# Editing a minibinder against a Bacillaceae SLAP domain-containing protein

Target, possibly one domain of the full protein: MSAIHFHPVWDQQLTEKEKESYIQEAQTLVIPEESFTVSPIMTKYKRNGGLVATVFLHNGFPYPLHLHKLSVRITNQHKETIAQGDFSSSLEINPMSSQPWSFVFSKQMVNLTNADLTYIAIAVSEDV

Starting binder, 64 residues: MKNYSMKESLKAKEEIRKFFKKVGPDADEDYRDVALAGDEDVLDKMISLFNEDPEKALKFVESV

Computed backbone of the complex, before any changes:
Amino acid sequence: MSAIHFHPVWDQQLTEKEKESYIQEAQTLVIPEESFTVSPIMTKYKRNGGLVATVFLHNGFPYPLHLHKLSVRITNQHKETIAQGDFSSSLEINPMSSQPWSFVFSKQMVNLTNADLTYIAIAVSEDV
Amino acid sequence: MKNYSMKESLKAKEEIRKFFKKVGPDADEDYRDVALAGDEDVLDKMISLFNEDPEKALKFVESV
Repeated sequence: MSAIHFHPVWDQQLTEKEKESYIQEAQTLVIPEESFTVSPIMTKYKRNGGLVATVFLHNGFPYPLHLHKLSVRITNQHKETIAQGDFSSSLEINPMSSQPWSFVFSKQMVNLTNADLTYIAIAVSEDV
Repeated sequence: MKNYSMKESLKAKEEIRKFFKKVGPDADEDYRDVALAGDEDVLDKMISLFNEDPEKALKFVESV
């Protein structure tokens, strides 16, 4: 059972096929209870040398989760930092649900160019 | 004090996207990456630059 919710900008920008794809992918996931967790969906290098990371944000709490400032770090299979940065996002994630989201790293935020993106870890934490 | 509604913000972003689509598929991809990232500071700057001069918004989004 995977509840998924689209931010209004995503709802406007995505085609129905893209929404269905995210819904299907979320249905294969279990939201860990009593935690905020992240699952990678897609990561790509941009033509300008930056990087885009798209993830599911999972709210495993029984109450809405409010996020404002997020620190994001992407590492490869050798624990080397591929990209990192801080992001200002005003998000509300419904209880016991998932929400897809994207982070755009500028070229200056990318530590490794042309790294293998097959086996990456994405760590997201909220700054105060 | 300025009060932007979500509906007004979405409408402004849709008009800006039409411009990026006319420029070409690479520009549309750049716009979509920024829009879906939802960074309020970046989006506000993109909108402000577009209202000033659409070419400035294009160059800014390209650099993000």

The site on the target includes a helical stretch from P8 to Q13, a basic patch of K44, K46 and R47, and strands carrying V52, S88 and V104. The binder meets it mainly through helices 1 and 2 and its C-terminal end.

Structures and outcomes here are computed, not measured, with each effect drawn from a comparison of predicted interfaces. Every step starts from the current lead, the best design so far, and its edits carry forward only if they improve on it.

## Step 1: D to E at position 33, E to D at position 40

In binder helix 2, D33 forms a salt bridge with target K44 and rests on target V52. Binder E40, in helix 3, has no stable contact. With both edits, predicted binding rises, and they are kept.

E33 pairs with target K44 and K46, while D40 makes a backbone hydrogen bond with target S88. Neighbouring D39 also engages that strand. Neither edit can be credited alone.

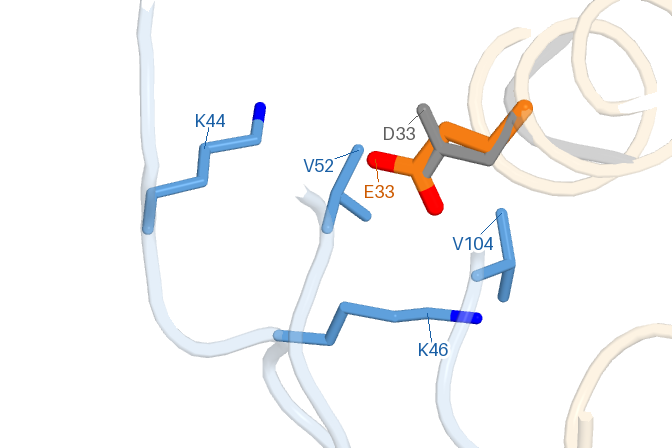
D to E at position 33 near target K44, K46, V52 and V104, with the old side chain gray, the new one orange and target residues blue. Only one of the repeated predictions is pictured each time, with dashes for its possible hydrogen bonds; only those that persist from model to model count as bonds in the text.

## Step 2: D to G at position 40, D to N at position 41

Binder D40 lies against target S88, which binder D41 only grazes. In predicted binding, the advantage goes to the current lead.

G40 keeps the backbone bond but loses the packing, and N41 hydrogen-bonds to target S88. Lost packing or a more flexible helix 3 may be the cost.

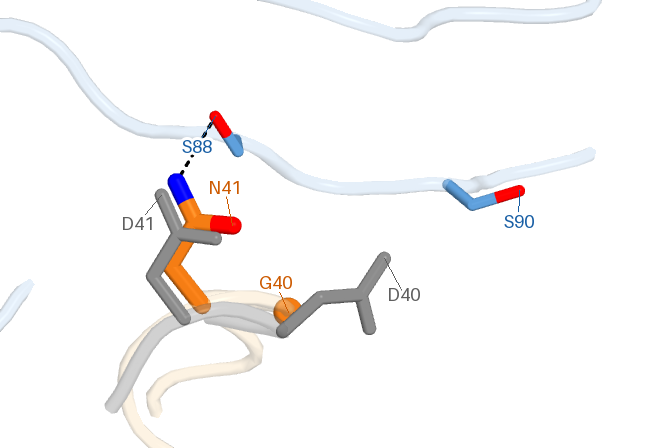
D to G at position 40 and D to N at position 41, near target S88 and S90.

## Step 3: K to Q at position 13

Binder K13, in helix 1, brushes target V9. Modelled recognition of the target improves, and the edit is kept.

The glutamine only skims target V9, Q12 and Q13. The benefit may be indirect, since binder M6, E29 and Y31 gain contacts with target H7, R47 and Q13, respectively.

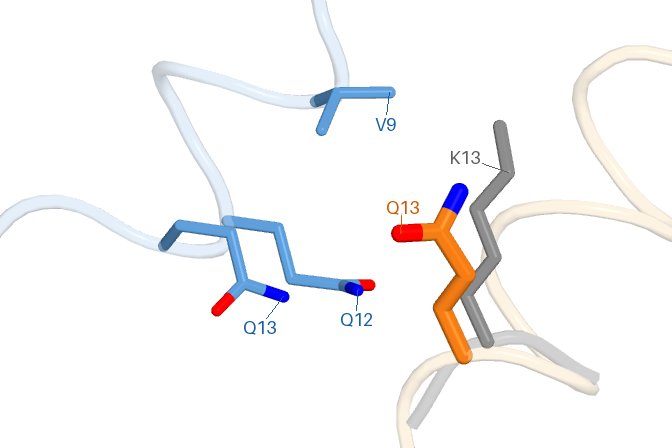
K to Q at position 13, near target V9, Q12 and Q13.

## Step 4: M to W at position 6, Y to S at 31, D to S at 39, V to L at 64

Binder M6 touches target H7 and P8. Binder Y31 hydrogen-bonds to target Q13, D39 to target S88, and V64 to target K46 and N48. The predicted consequence for complex formation is a large loss.

The variant cannot be placed reliably on the target, so contacts cannot identify the cause.

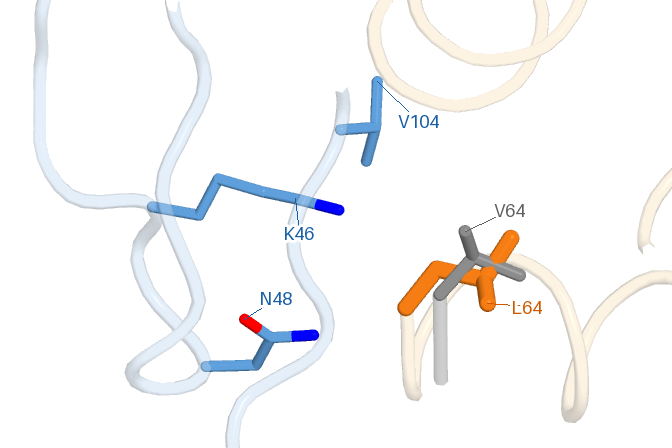
V to L at position 64, near target K46, N48 and V104.

## Step 5: M to I at position 6, L to V at position 36

Binder M6 rests on target H7 and P8, and L36, in helix 2, nestles against target W10, Q13 and L14. Predicted binding drops sharply.

I6 retains only target P8, and V36 only target W10. These β-branched side chains probably lack the reach of the originals, though their effects are not separated.

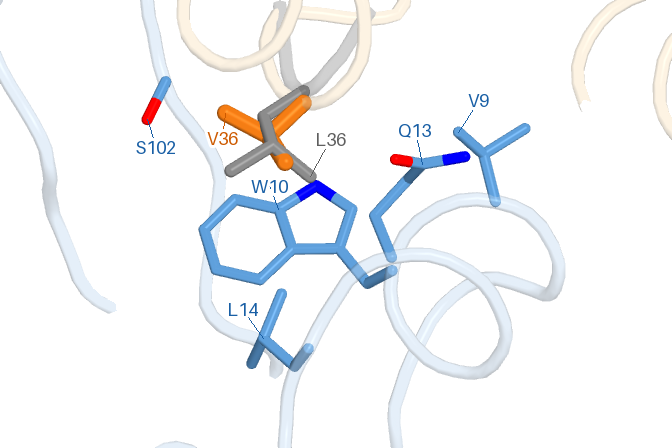
L to V at position 36, near target W10, Q13 and L14.

## Step 6: F to Y at position 19, D to E at position 40

Binder F19 has no lasting target contact, while D40 bonds to target S88 and S90. In computed binding, the variant ties with the current lead.

Y19 stays off the interface, and E40 only grazes the two serines, suggesting that those bonds are dispensable here.

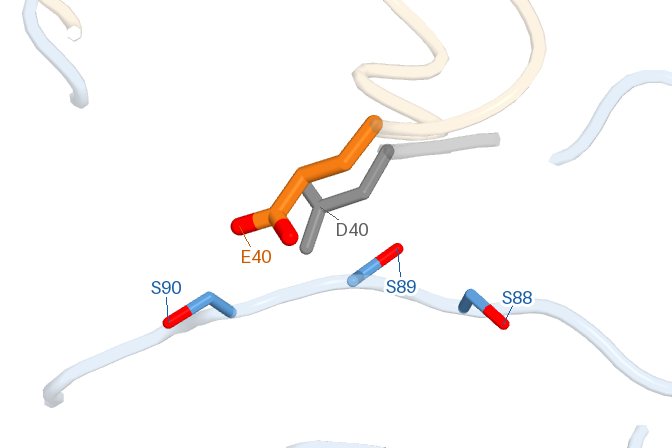
D to E at position 40, near target S88, S89 and S90.

## Step 7: D to L at position 39, E to Y at position 62

Binder loop residue D39 bonds to the backbone of target S88, and E62, in helix 4, bonds to target N48. Predicted recognition is about equal to the current lead's.

Y62 adds packing against target R47 and N48, but L39 loses the hydrogen bond, and binder D26 and E29 lose their salt bridges to target R47. Gains and losses may cancel.

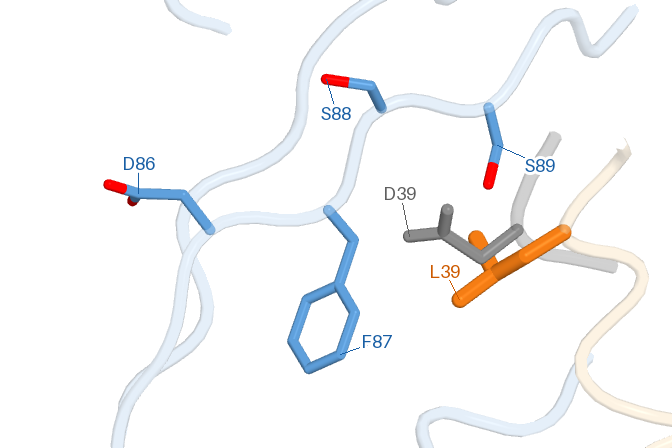
D to L at position 39, near target D86, F87, S88 and S89.

## Step 8: E to L at position 33

Binder E33 pairs with target K44 and K46. The edit brings a loss in predicted complex formation.

Leucine still lies against target K46 and V52 but cannot form salt bridges. Beside these lysines, negative charge appears to supply something packing cannot.

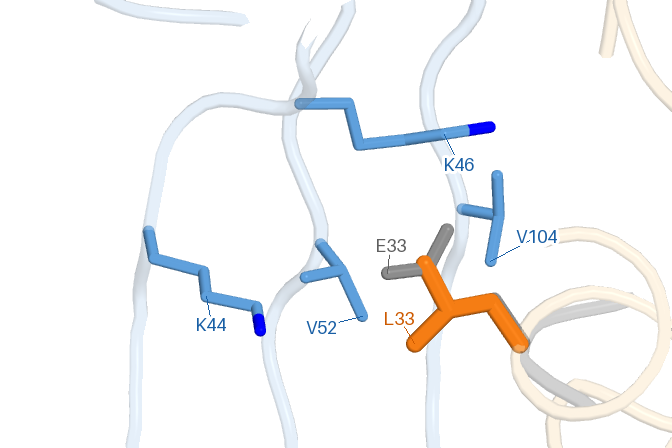
E to L at position 33, near target K44, K46 and V52.

## Step 9: E to M at position 14, A to V at position 35

Binder E14 just reaches target Q12, and A35 just reaches target V9. Expected binding rises, and both edits are kept.

M14 settles against target Q12 and V35 against target Q13. Added nonpolar surface plausibly fits the target helix more closely, with either or both edits responsible.

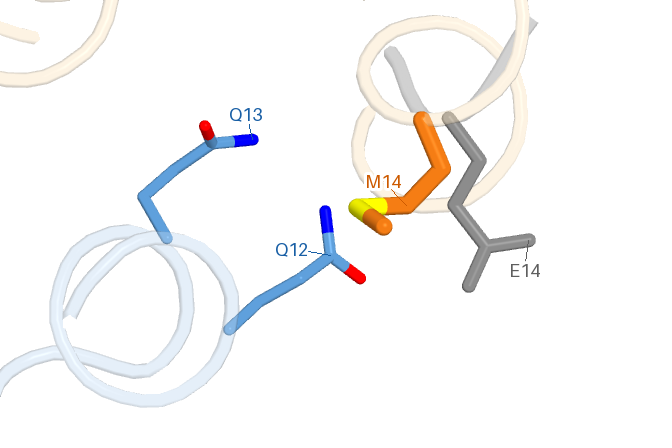
E to M at position 14, near target Q12 and Q13.

## Step 10: E to D at position 33

Binder E33 bridges target K44 and K46. Against the current lead, predicted binding is a tie.

D33 keeps the bridge to target K44 and touches target V52. Together with step 8, this suggests that charge matters more than length.

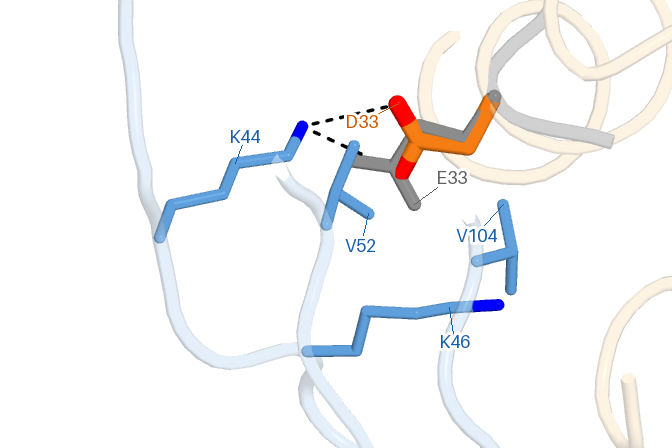
E to D at position 33, near target K44, K46 and V52.

## Step 11: L to V at position 10, Q to M at 13, A to F at 37, D to S at 40

Binder L10 covers target P8, V9 and Q12. Binder Q13 touches target V9, A37 target V104, and D40 target S88. Modelled recognition is far poorer than in the current lead.

F37 spreads over target F87, F103 and V104, and M13 keeps target V9, but V10 holds only target Q12 and S40 disengages. A looser grip on the target helix or crowding at binder position 37 could be responsible.

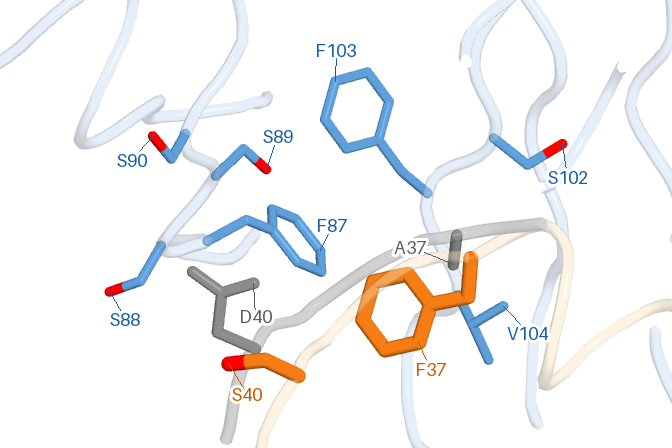
A to F at position 37 and D to S at position 40, near target F87, S88, F103 and V104.

## Step 12: S to T at position 9

Binder S9, in helix 1, has no regular partner on the target. The computed result for complex formation is a gain, and the edit is kept.

T9 has no partner either, and the small shifts elsewhere do not explain the result.

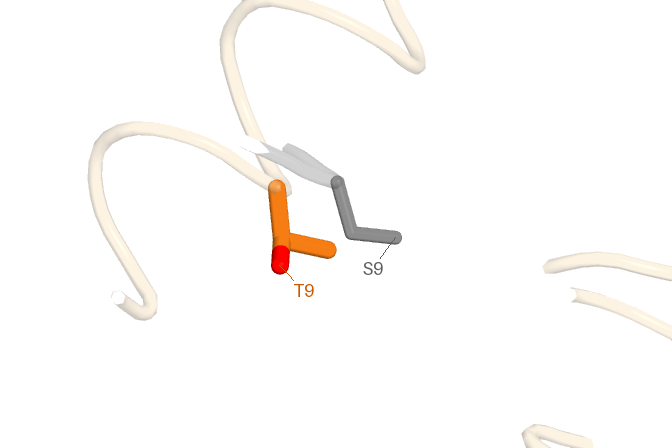
S to T at position 9, with no target residue close enough to draw.

## Step 13: R to K at position 17, G to S at position 38

Binder R17 hydrogen-bonds to target Q13, and loop residue G38 skims target S88, S89 and W101. Predicted binding drops.

K17 loses the hydrogen bond, and S38 presses on target W101. Either the lost bond or added bulk in the loop could be the cause.

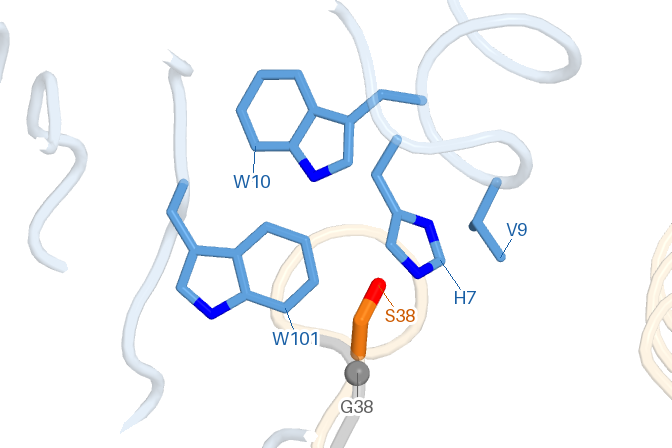
G to S at position 38, near target H7, V9, W10 and W101.

## Step 14: R to K at position 17, E to K at position 55

Binder R17 bonds to target Q13, whereas E55, in helix 4, is off the interface. Neither variant nor current lead has a clear advantage in predicted binding.

K17 again loses the bond, and K55 makes no stable contact. This points to binder S38 as the likelier problem in step 13.

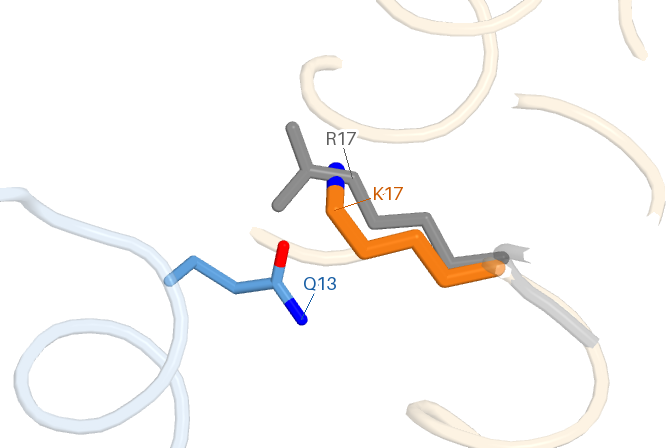
R to K at position 17, near target Q13.

## Step 15: G to A at position 38

Binder G38 lightly contacts target S88, S89 and W101. Predicted recognition is poorer than in the current lead.

A38 merely brushes target S89 and W101. As both variants with a side chain here fall behind, the loop may need glycine's small size or backbone freedom.

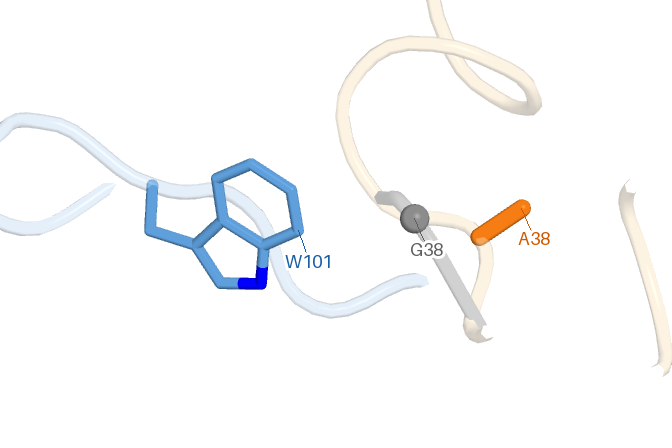
G to A at position 38, near target W101.

## Step 16: L to Q at position 36

Binder L36 sits against target W10, Q13 and L14. The modelled consequence for complex formation is a loss.

Like valine in step 5, glutamine keeps target W10 but loses target Q13 and L14. The spot seems to need both reach and nonpolar character.

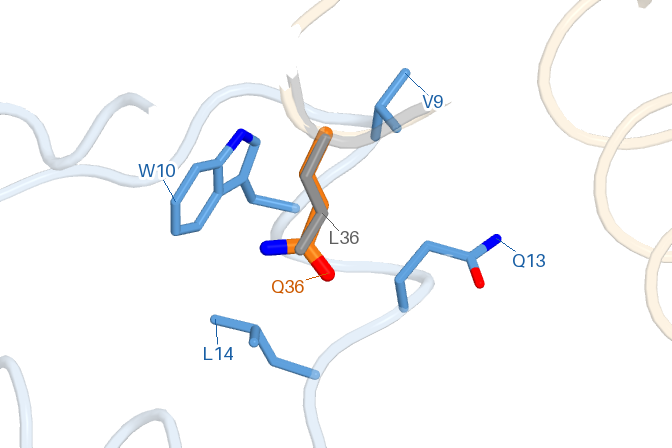
L to Q at position 36, near target V9, W10, Q13 and L14.

## Step 17: D to A at position 41

In the current lead, binder D41 hydrogen-bonds to target S88. Given alanine, predicted binding stays about level.

A41 has no lasting contact, so that bond probably contributes little.

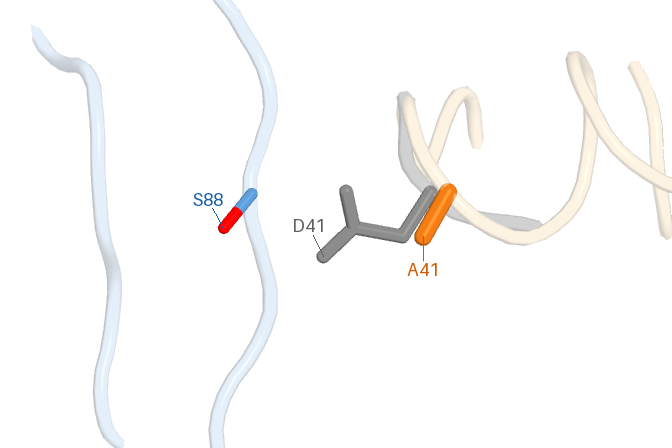
D to A at position 41, near target S88.

## Step 18: R to K at position 17, E to D at 33, A to G at 37, E to K at 62

Binder R17 bonds to target Q13, E33 to target K44 and K46, and E62 to target N48. Binder A37 bonds to target W101 and rests on target V104. In predicted binding, the advantage goes to the variant, and all four edits are kept.

G37 makes a backbone-to-backbone hydrogen bond with target V104. K17 and D33 behave as before, K62 keeps the backbone bond to target N48, and binder D26 and E29 regain bonds to target R47. Since K17 and D33 appeared in earlier ties, G37 or K62 is the likelier contributor, but neither is isolated.

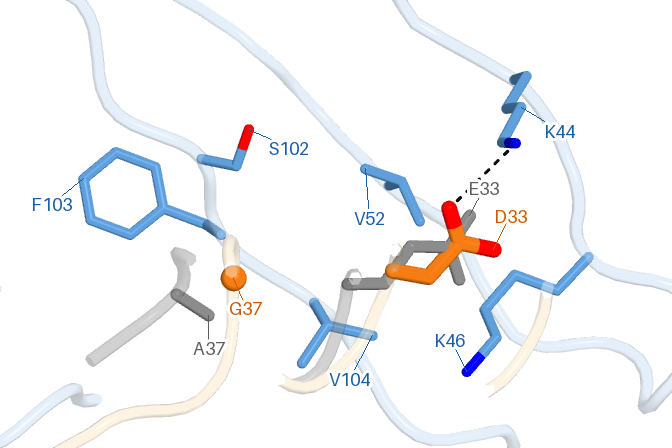
E to D at position 33 and A to G at position 37, near target K44, K46, V52 and V104.

## Step 19: V to I at position 64

The binder's terminal V64 bonds through its backbone to target K46 and leans on target V104. Computed recognition about equals the current lead's.

I64 keeps both contacts and adds a backbone bond to target N48. The extra carbon appears to be tolerated without helping.

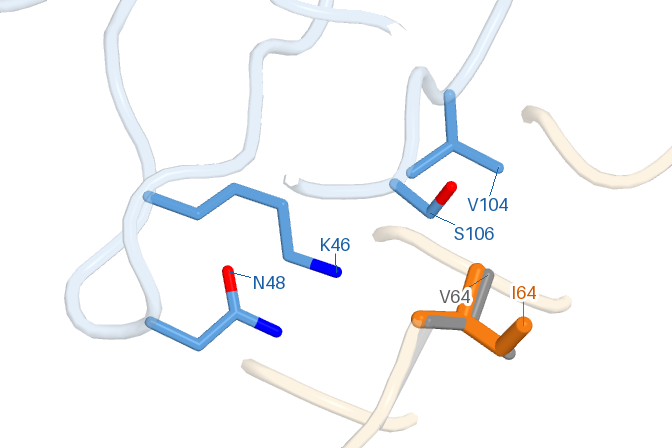
V to I at position 64, near target K46, N48, V104 and S106.

## The final design

The best design overall comes from step 18: MKNYSMKETLKAQMEIKKFFKKVGPDADEDYRDVVLGGDDDVLDKMISLFNEDPEKALKFVKSV

Its predicted binding is far better than the starting binder's, and its interface is modelled with confidence. The new binder residues are T9, Q13, M14, K17, V35, G37, D40 and K62, while position 33 has returned to D.

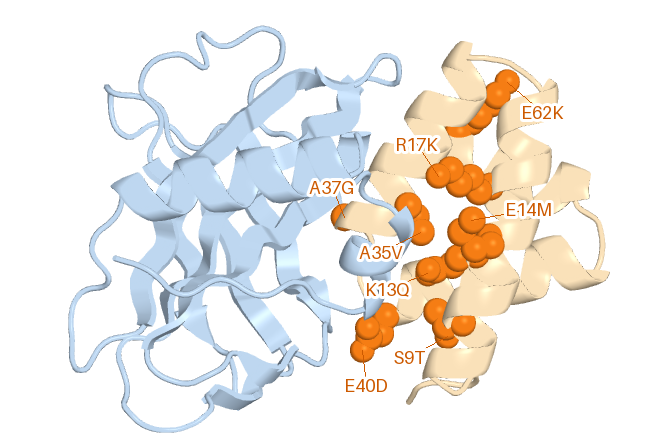
The final complex, with the target pale blue, the binder pale orange and side chains that differ from the start as orange spheres.

## What this target wants from a binder

At the target helix, the predictions favor nonpolar side chains with enough reach. The clearest case is binder L36 against target W10, Q13 and L14. Binder M6, L10, M14 and V35 extend that surface, and glutamine is preferred to lysine at binder position 13.

At the basic patch, they favor an acidic face on binder helix 2. Position 33 takes D or E opposite target K44, while binder D26, E29 and D30 pair with target R47. Binder R32 adds a salt bridge to target E18.

Along the target strands, the best design uses backbone hydrogen bonds from G37 to target V104, D40 to target S88, and V64 to target K46. Threonine is also favored at binder position 9, for no evident reason.

The predictions argue against removing the charge at binder position 33, making position 36 polar, or adding a side chain at 38. Valine at 10 or 36 and phenylalanine at 37 are also suspect, although their large predicted losses come only in combination with other edits.